The target was a putative phage polarity suppression protein from Enterobacteriaceae.

Target sequence: MTTLTLQQASEACQTNKTAWLNRKAELTAAEQEYQELLLDDNASGFRRLQSLRDLIDVKKWEVNQAAGRYIFSHEEVQRISIRNRLHDFMQQNGAGLTAALAPELMGIKNQPAMIKKPRA

Starting nanobody, numbered sequentially along the chain: EVQLLESGGGEVQPGGSLRLSCAASGFTISSSAMHWYRQAPGKQREWVSTIYPGGLTLYAESVKGRFTISRDNAKNTLYLQMSSLRAEDTAVYYCARRDGSPYIDTVWGQGTLVTVKP

In silico complex, binder last:
Amino acid sequence: MTTLTLQQASEACQTNKTAWLNRKAELTAAEQEYQELLLDDNASGFRRLQSLRDLIDVKKWEVNQAAGRYIFSHEEVQRISIRNRLHDFMQQNGAGLTAALAPELMGIKNQPAMIKKPRA
Amino acid sequence: EVQLLESGGGEVQPGGSLRLSCAASGFTISSSAMHWYRQAPGKQREWVSTIYPGGLTLYAESVKGRFTISRDNAKNTLYLQMSSLRAEDTAVYYCARRDGSPYIDTVWGQGTLVTVKP
Repeated sequence: MTTLTLQQASEACQTNKTAWLNRKAELTAAEQEYQELLLDDNASGFRRLQSLRDLIDVKKWEVNQAAGRYIFSHEEVQRISIRNRLHDFMQQNGAGLTAALAPELMGIKNQPAMIKKPRA
Repeated sequence: EVQLLESGGGEVQPGGSLRLSCAASGFTISSSAMHWYRQAPGKQREWVSTIYPGGLTLYAESVKGRFTISRDNAKNTLYLQMSSLRAEDTAVYYCARRDGSPYIDTVWGQGTLVTVKP
């Protein structure tokens, strides 16, 4: 089970977003350099075009990896936020539910399963 | 242990020039992609420039033609020559090692402050 706080998870998500945006800027720069070289009519430009083509493929892969890390961390923030709200709801309402049930049930019945029952 | 140490920051006037240095230890800079980033107050850290092991250099559009990335392999040191500086270049500048693998952590320096003031 992850022990990250919501703040720690949010900071990681922001870091991953920043990394993704920076990888996109790097890809854009490589693509622009490639286009500028297409307008250059010399033989050494042809070799550099091939090298840039290969680099652009690497940069596309890097953007995709950074996007995946950002998406995953964004989903983690959502999972932690939901978990924390559910926990708060149960703490605030668990005492109320117990009070409402105690006079009538004599402690015989279990509380709602959402509080105590782990999934197997 | 891999370490990066930036230096050379300071105050300059608009249109001025400054050279940043990044001394590397614990690895050979010519074998890794080396980068400069910057972070202005209130903004996210943004990529500035990269030099690759083969010598290919790339620049963010905002600095292209004004900044030059280079390295001195004998001194194991990365440089950023900045010229035609503008107010928007004011930031803390970081050097970084970031290889092509997404599974290797980026190594950062501590940063050096560049302030462009009229």

All structures and binding effects described here came from computation, not measurement.

## Design 1: Y59W, P102A, Y103K

Consider Y59W, P102A and Y103K. Relative to the parent, here the starting nanobody, predicted affinity fell sharply. In the binder's CDR3 loop, P102 had rested against target W61, while Y103 had no steady partner. In CDR2, Y59 only grazed target A29. Alanine may have offered the tryptophan too little surface, but the variant had no reliable pose to confirm that.

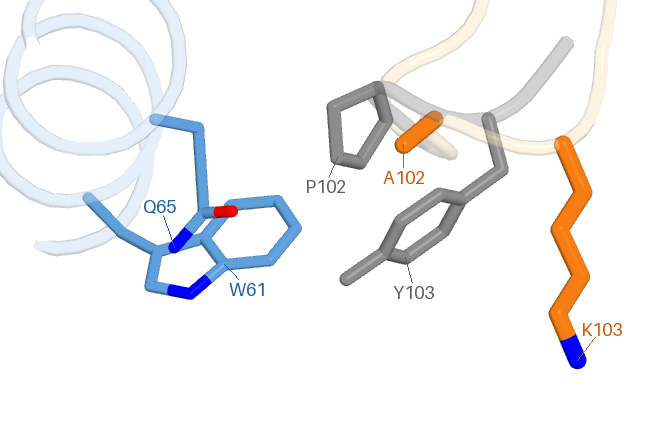
P102A and Y103K overlaid on the parent's pose near target W61 and Q65, with old side chains gray, new ones orange and target residues blue. In every panel, a dashed line is a polar contact in that particular model; the description keeps to bonds found in a majority of the models.

## Design 2: S31D, A33L, Y103G

Per the model, S31D, A33L and Y103G probably impaired recognition severely. Neither the two CDR1 residues nor Y103 had touched the target consistently, and the variant could not be placed with confidence, so the contacts did not explain the loss.

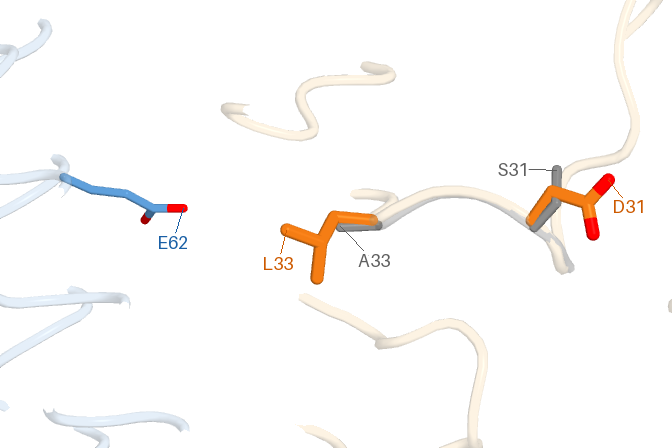
A33L and S31D overlaid on the parent's pose near target E62.

## Design 3: R98M, P102R

Introducing R98M and P102R decreased predicted affinity and left the binding pose uncertain. In CDR3, R98 had formed salt bridges with target E26 and E62, despite lying near the target's positive R23 and K59. Neutral methionine could not make those bridges, and P102R replaced a compact ring against target W61 with a long, charged chain. Either could have contributed.

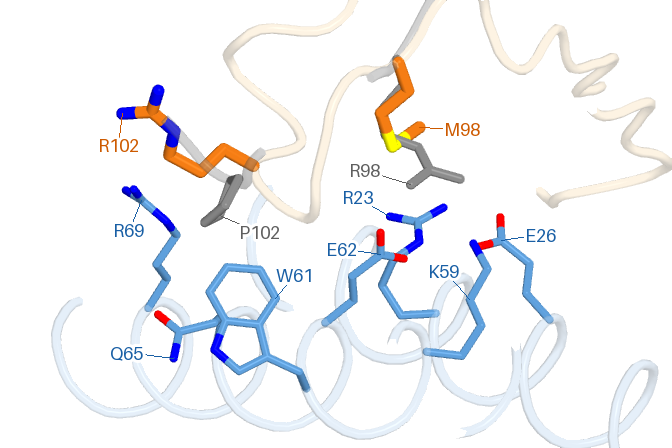
R98M and P102R with target R23, E26, K59, W61 and E62.

## Design 4: Y52T, T57Y, Y59F

The short version on Y52T, T57Y and Y59F: they seemed to hurt modelled binding badly. In CDR2, Y52 had packed against target L55 and K59 and hydrogen-bonded to that lysine, whereas T57 and Y59 only brushed the target. No dependable pose emerged, but threonine was plausibly too short to do the tyrosine's job.

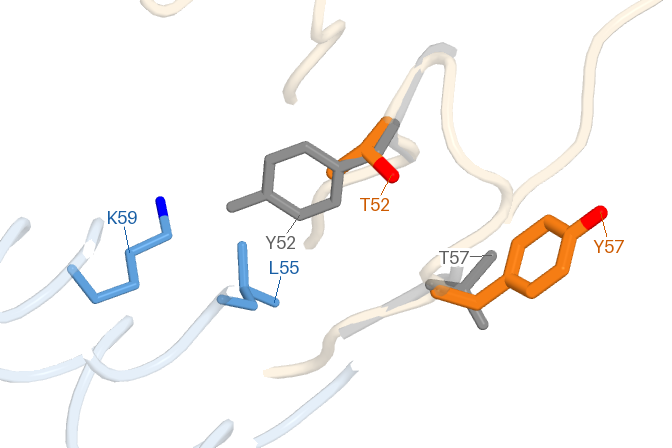
Y52T and T57Y overlaid on the parent's pose beside target L55 and K59.

## Design 5: Y59W, G100K

With Y59W and G100K applied, binding was expected to weaken greatly. Binder Y59 had skimmed target A29, and G100 had skimmed target W61 and E62. Glycine allows tight turns and takes little room, so lysine may have distorted or crowded CDR3. With no trustworthy pose, the larger tryptophan remained a suspect too.

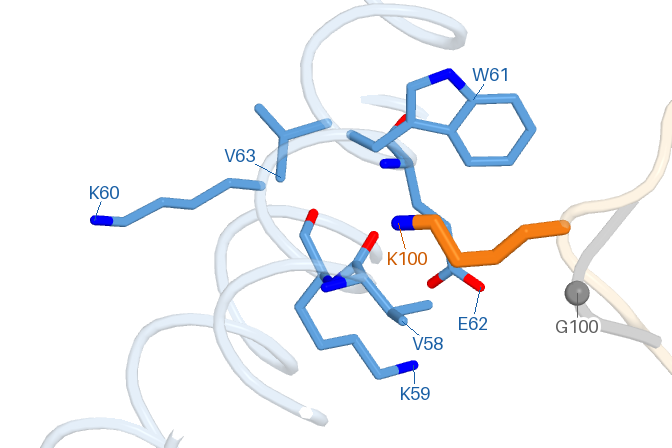
G100K overlaid on the parent's pose against target V58 through V63.

## Design 6: L58H, R98N, Y103N

The L58H, R98N and Y103N variant was predicted to engage the target far less strongly than the parent, and its placement was unresolved. Binder L58 had made a nonpolar contact with target A30, which may suit histidine less well. Asparagine at 98 also lacked the reach and charge to bridge target E26 and E62.

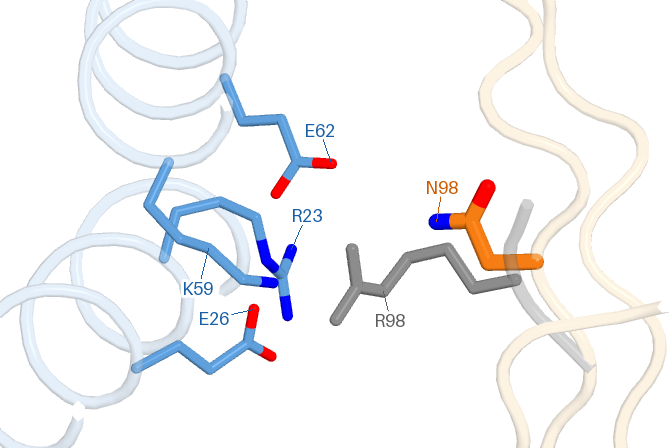
R98N overlaid on the parent's pose among target R23, E26, K59 and E62.

## Design 7: Y52L, L56F

Take Y52L and L56F, which lowered computed affinity relative to the parent. Binder L56 had nestled against target R48, L52 and L55, sharing a largely greasy patch with binder Y52. The new pose was uncertain, but hydrophobicity alone seemed insufficient: leucine at 52 could not hydrogen-bond to target K59, and phenylalanine may have fitted the patch poorly.

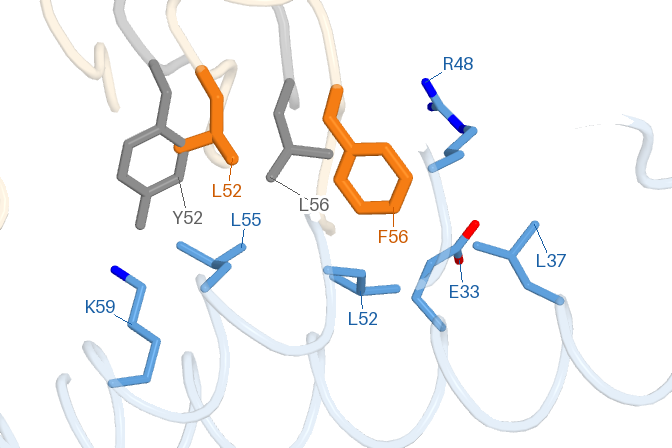
L56F and Y52L with target R48, L52, L55 and K59.

## Design 8: L56H, R98L, Y103T

According to the model, L56H, R98L and Y103T probably did heavy damage to recognition. No convincing complex emerged. A more polar residue replaced the leucine facing target L52 and L55, while a nonpolar one replaced the arginine facing target E26 and E62, so the chemistry may have been mismatched in both places.

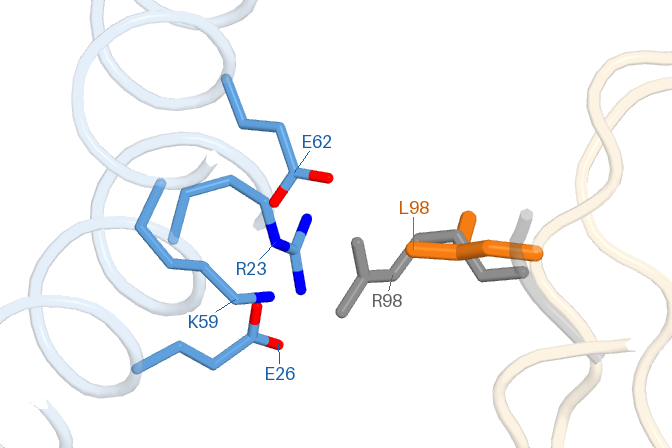
R98L overlaid on the parent's pose among target R23, E26, K59 and E62.

## Design 9: Y52I, L56D, L58Y

Putting Y52I, L56D and L58Y into the binder reduced predicted affinity, with no clear pose. Isoleucine lacked the hydroxyl of binder Y52, aspartate brought a charge to the position facing the target's leucines, and tyrosine added bulk where L58 had met target A30. Burying an unpaired charge is usually costly, though the three effects could not be separated.

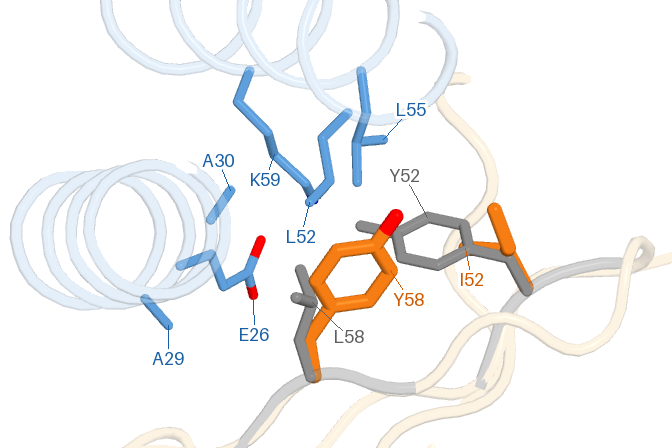
L58Y and Y52I overlaid on the parent's pose near target A29, A30, L55 and K59.

## Design 10: Y52Q, P102T

In brief, Y52Q and P102T seemed to hurt computed binding a great deal. Both traded a ring for a polar side chain, one at target L55 and K59 and the other at target W61. Glutamine can hydrogen-bond but lacks tyrosine's broad face, so lost packing was a reasonable guess in the absence of a reliable structure.

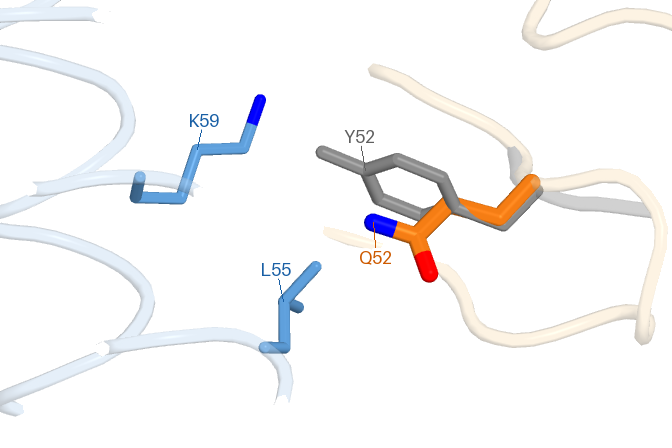
Y52Q overlaid on the parent's pose beside target L55 and K59.

## Design 11: L58Y, G100M

When L58Y and G100M were applied, the hold on the target was predicted to weaken sharply. Both added bulk close to its surface, where binder L58 had met target A30 and G100 had lightly touched target W61 and E62. Crowding would fit the earlier designs containing L58Y or G100K, although this pose was also too uncertain to show it.

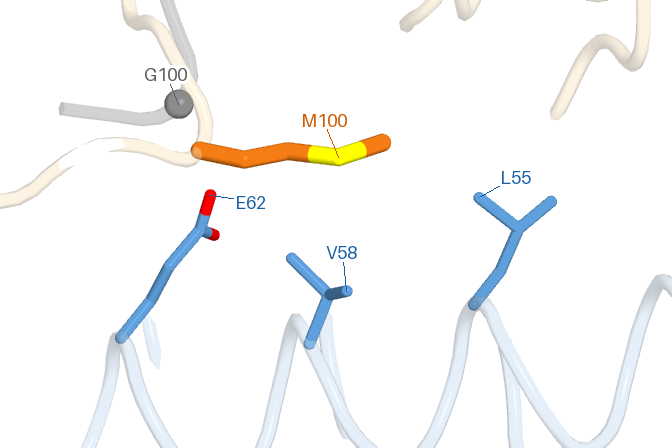
G100M with target L55, V58 and E62.

## Design 12: R98K, P102F

The R98K and P102F variant was predicted to engage the target far more strongly, and it became the new parent. F102 packed against target W61 as proline had, but with a larger, aromatic surface. Elsewhere, binder Y103 gained packing against target R23, and framework Q44 against target Q14.

K98 lost both of the arginine's salt bridges and stayed near the like charge of target R23. That suggested the gain came from phenylalanine and the added packing, though neither mutation was tested alone. The bridges were evidently not essential here.

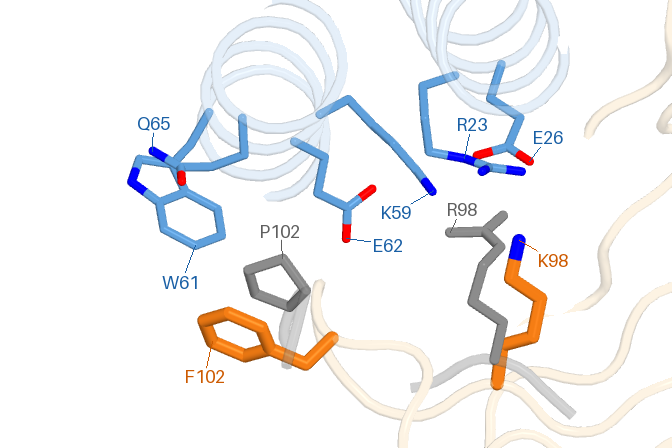
R98K and P102F with target R23, E26, K59, W61 and E62.

## Design 13: A33R, K98R, Y103F

Consider A33R, K98R and Y103F. Against the new parent, predicted affinity dropped steeply, and no pose was convincing. Binder A33 had no steady contact, and Y103F removed only the hydroxyl from the ring lying against target R23. Arginine at 98 had previously formed salt bridges, so the other two mutations seemed likelier culprits, but the contacts did not settle it.

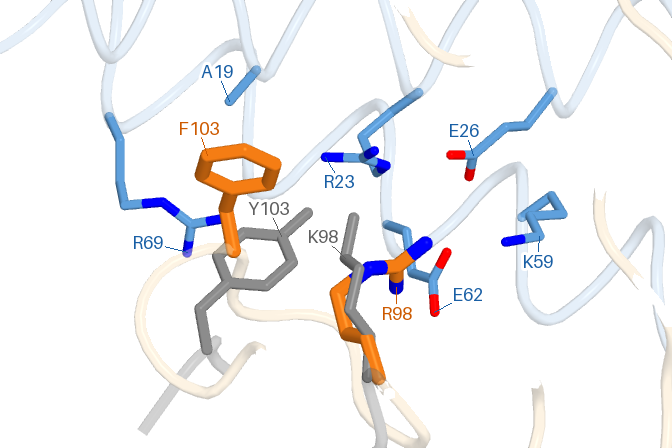
Y103F and K98R overlaid on the parent's pose near target A19, R23, E26 and E62.

## Design 14: A33D, K98R, I104D

Per the model, A33D, K98R and I104D probably enhanced recognition, and this design became the parent. R98 regained its salt bridges to target E26 and E62. Where I104 had lacked a steady partner, D104 paired with the opposite charge of target R69. Binder Y103 gained packing against target A19, while F102 left target W61 and lay against Q65, A66 and R69.

Better charge pairing plausibly helped, though no single mutation could be credited. Like the alanine before it, binder D33 made no stable contact.

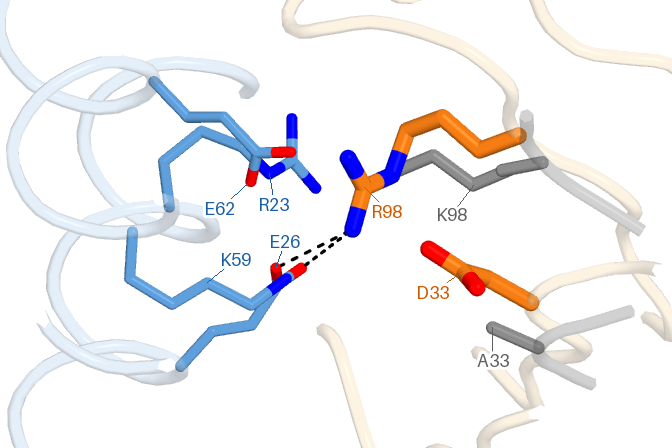
K98R and A33D with target R23, E26, K59 and E62.

## Design 15: L58K, Y59V, S101Y

Introducing L58K, Y59V and S101Y greatly decreased predicted affinity and left no dependable pose. In the parent, L58 had packed against target A29, A30 and E33, while Y59 hardly touched the target. S101 had sat against target E62 and made a backbone hydrogen bond to target R23. Lysine may have packed less well than leucine, and tyrosine may have overfilled the serine's space.

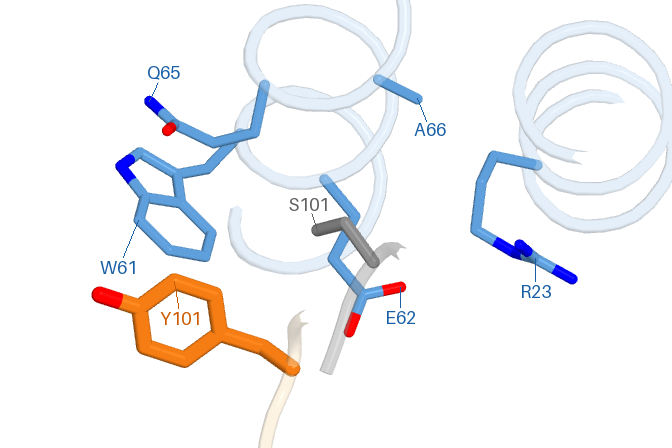
S101Y overlaid on the parent's pose near target R23, W61, E62, Q65 and A66.

## Design 16: L56I, F102P

The short version on L56I and F102P: they seemed about neutral for predicted binding, so the parent stayed. I56 kept the leucine's contact with target L52 and added S51. P102 traded the phenylalanine's contacts for packing against target W61 and M114 and a backbone hydrogen bond to R69. Binder Y103 lost target A19, and D104 lost its salt bridge, so gains and losses may have cancelled.

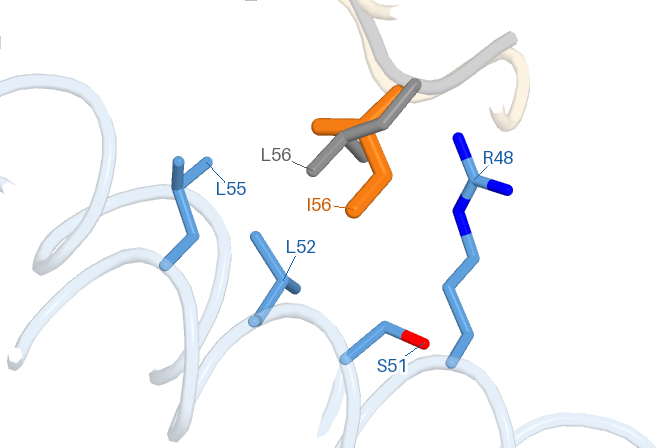
L56I with target R48, S51, L52 and L55.

## What the predictions favored

Design 14 was the best overall, with far stronger predicted binding than the start. It carried A33D, P102F and I104D, with position 98 back at its original arginine.

Final sequence: EVQLLESGGGEVQPGGSLRLSCAASGFTISSSDMHWYRQAPGKQREWVSTIYPGGLTLYAESVKGRFTISRDNAKNTLYLQMSSLRAEDTAVYYCARRDGSFYDDTVWGQGTLVTVKP

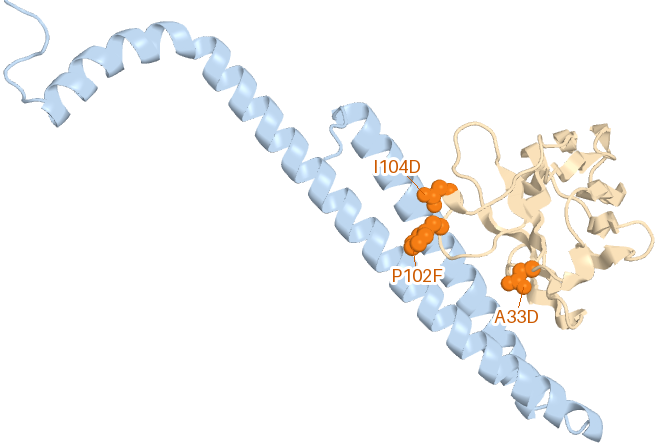
The final complex, with the target pale blue, the binder pale orange and side chains that differ from the start as orange spheres.

On this helical site, the predictions favored a CDR3 that combined charge pairing with packing. R98 bridged target E26 and E62, D104 paired with target R69, and small S101 fitted against target E62. F102 lay along target Q65, A66 and R69, while Y103 packed against target T18 and A19 and hydrogen-bonded to N22. Lysine at 98 and proline at 102 were each workable in some combinations.

In CDR2, they favored tyrosine at 52 against target L55 and K59, leucine or isoleucine at 56 against target L52, and leucine at 58 against target A29 and A30. The framework contacts, never varied, also carried the interface: binder Y37, Q44, R45 and W47 lined the target from Q14 to A29, and binder K64 bridged target E33 and E36.

Since mutations always came in groups, the warnings are tentative. The predictions argued against replacing binder Y52 or Y103, adding bulk at 100 or 101, putting polar or aromatic residues at 56 or 58, and removing the positive charge at 98.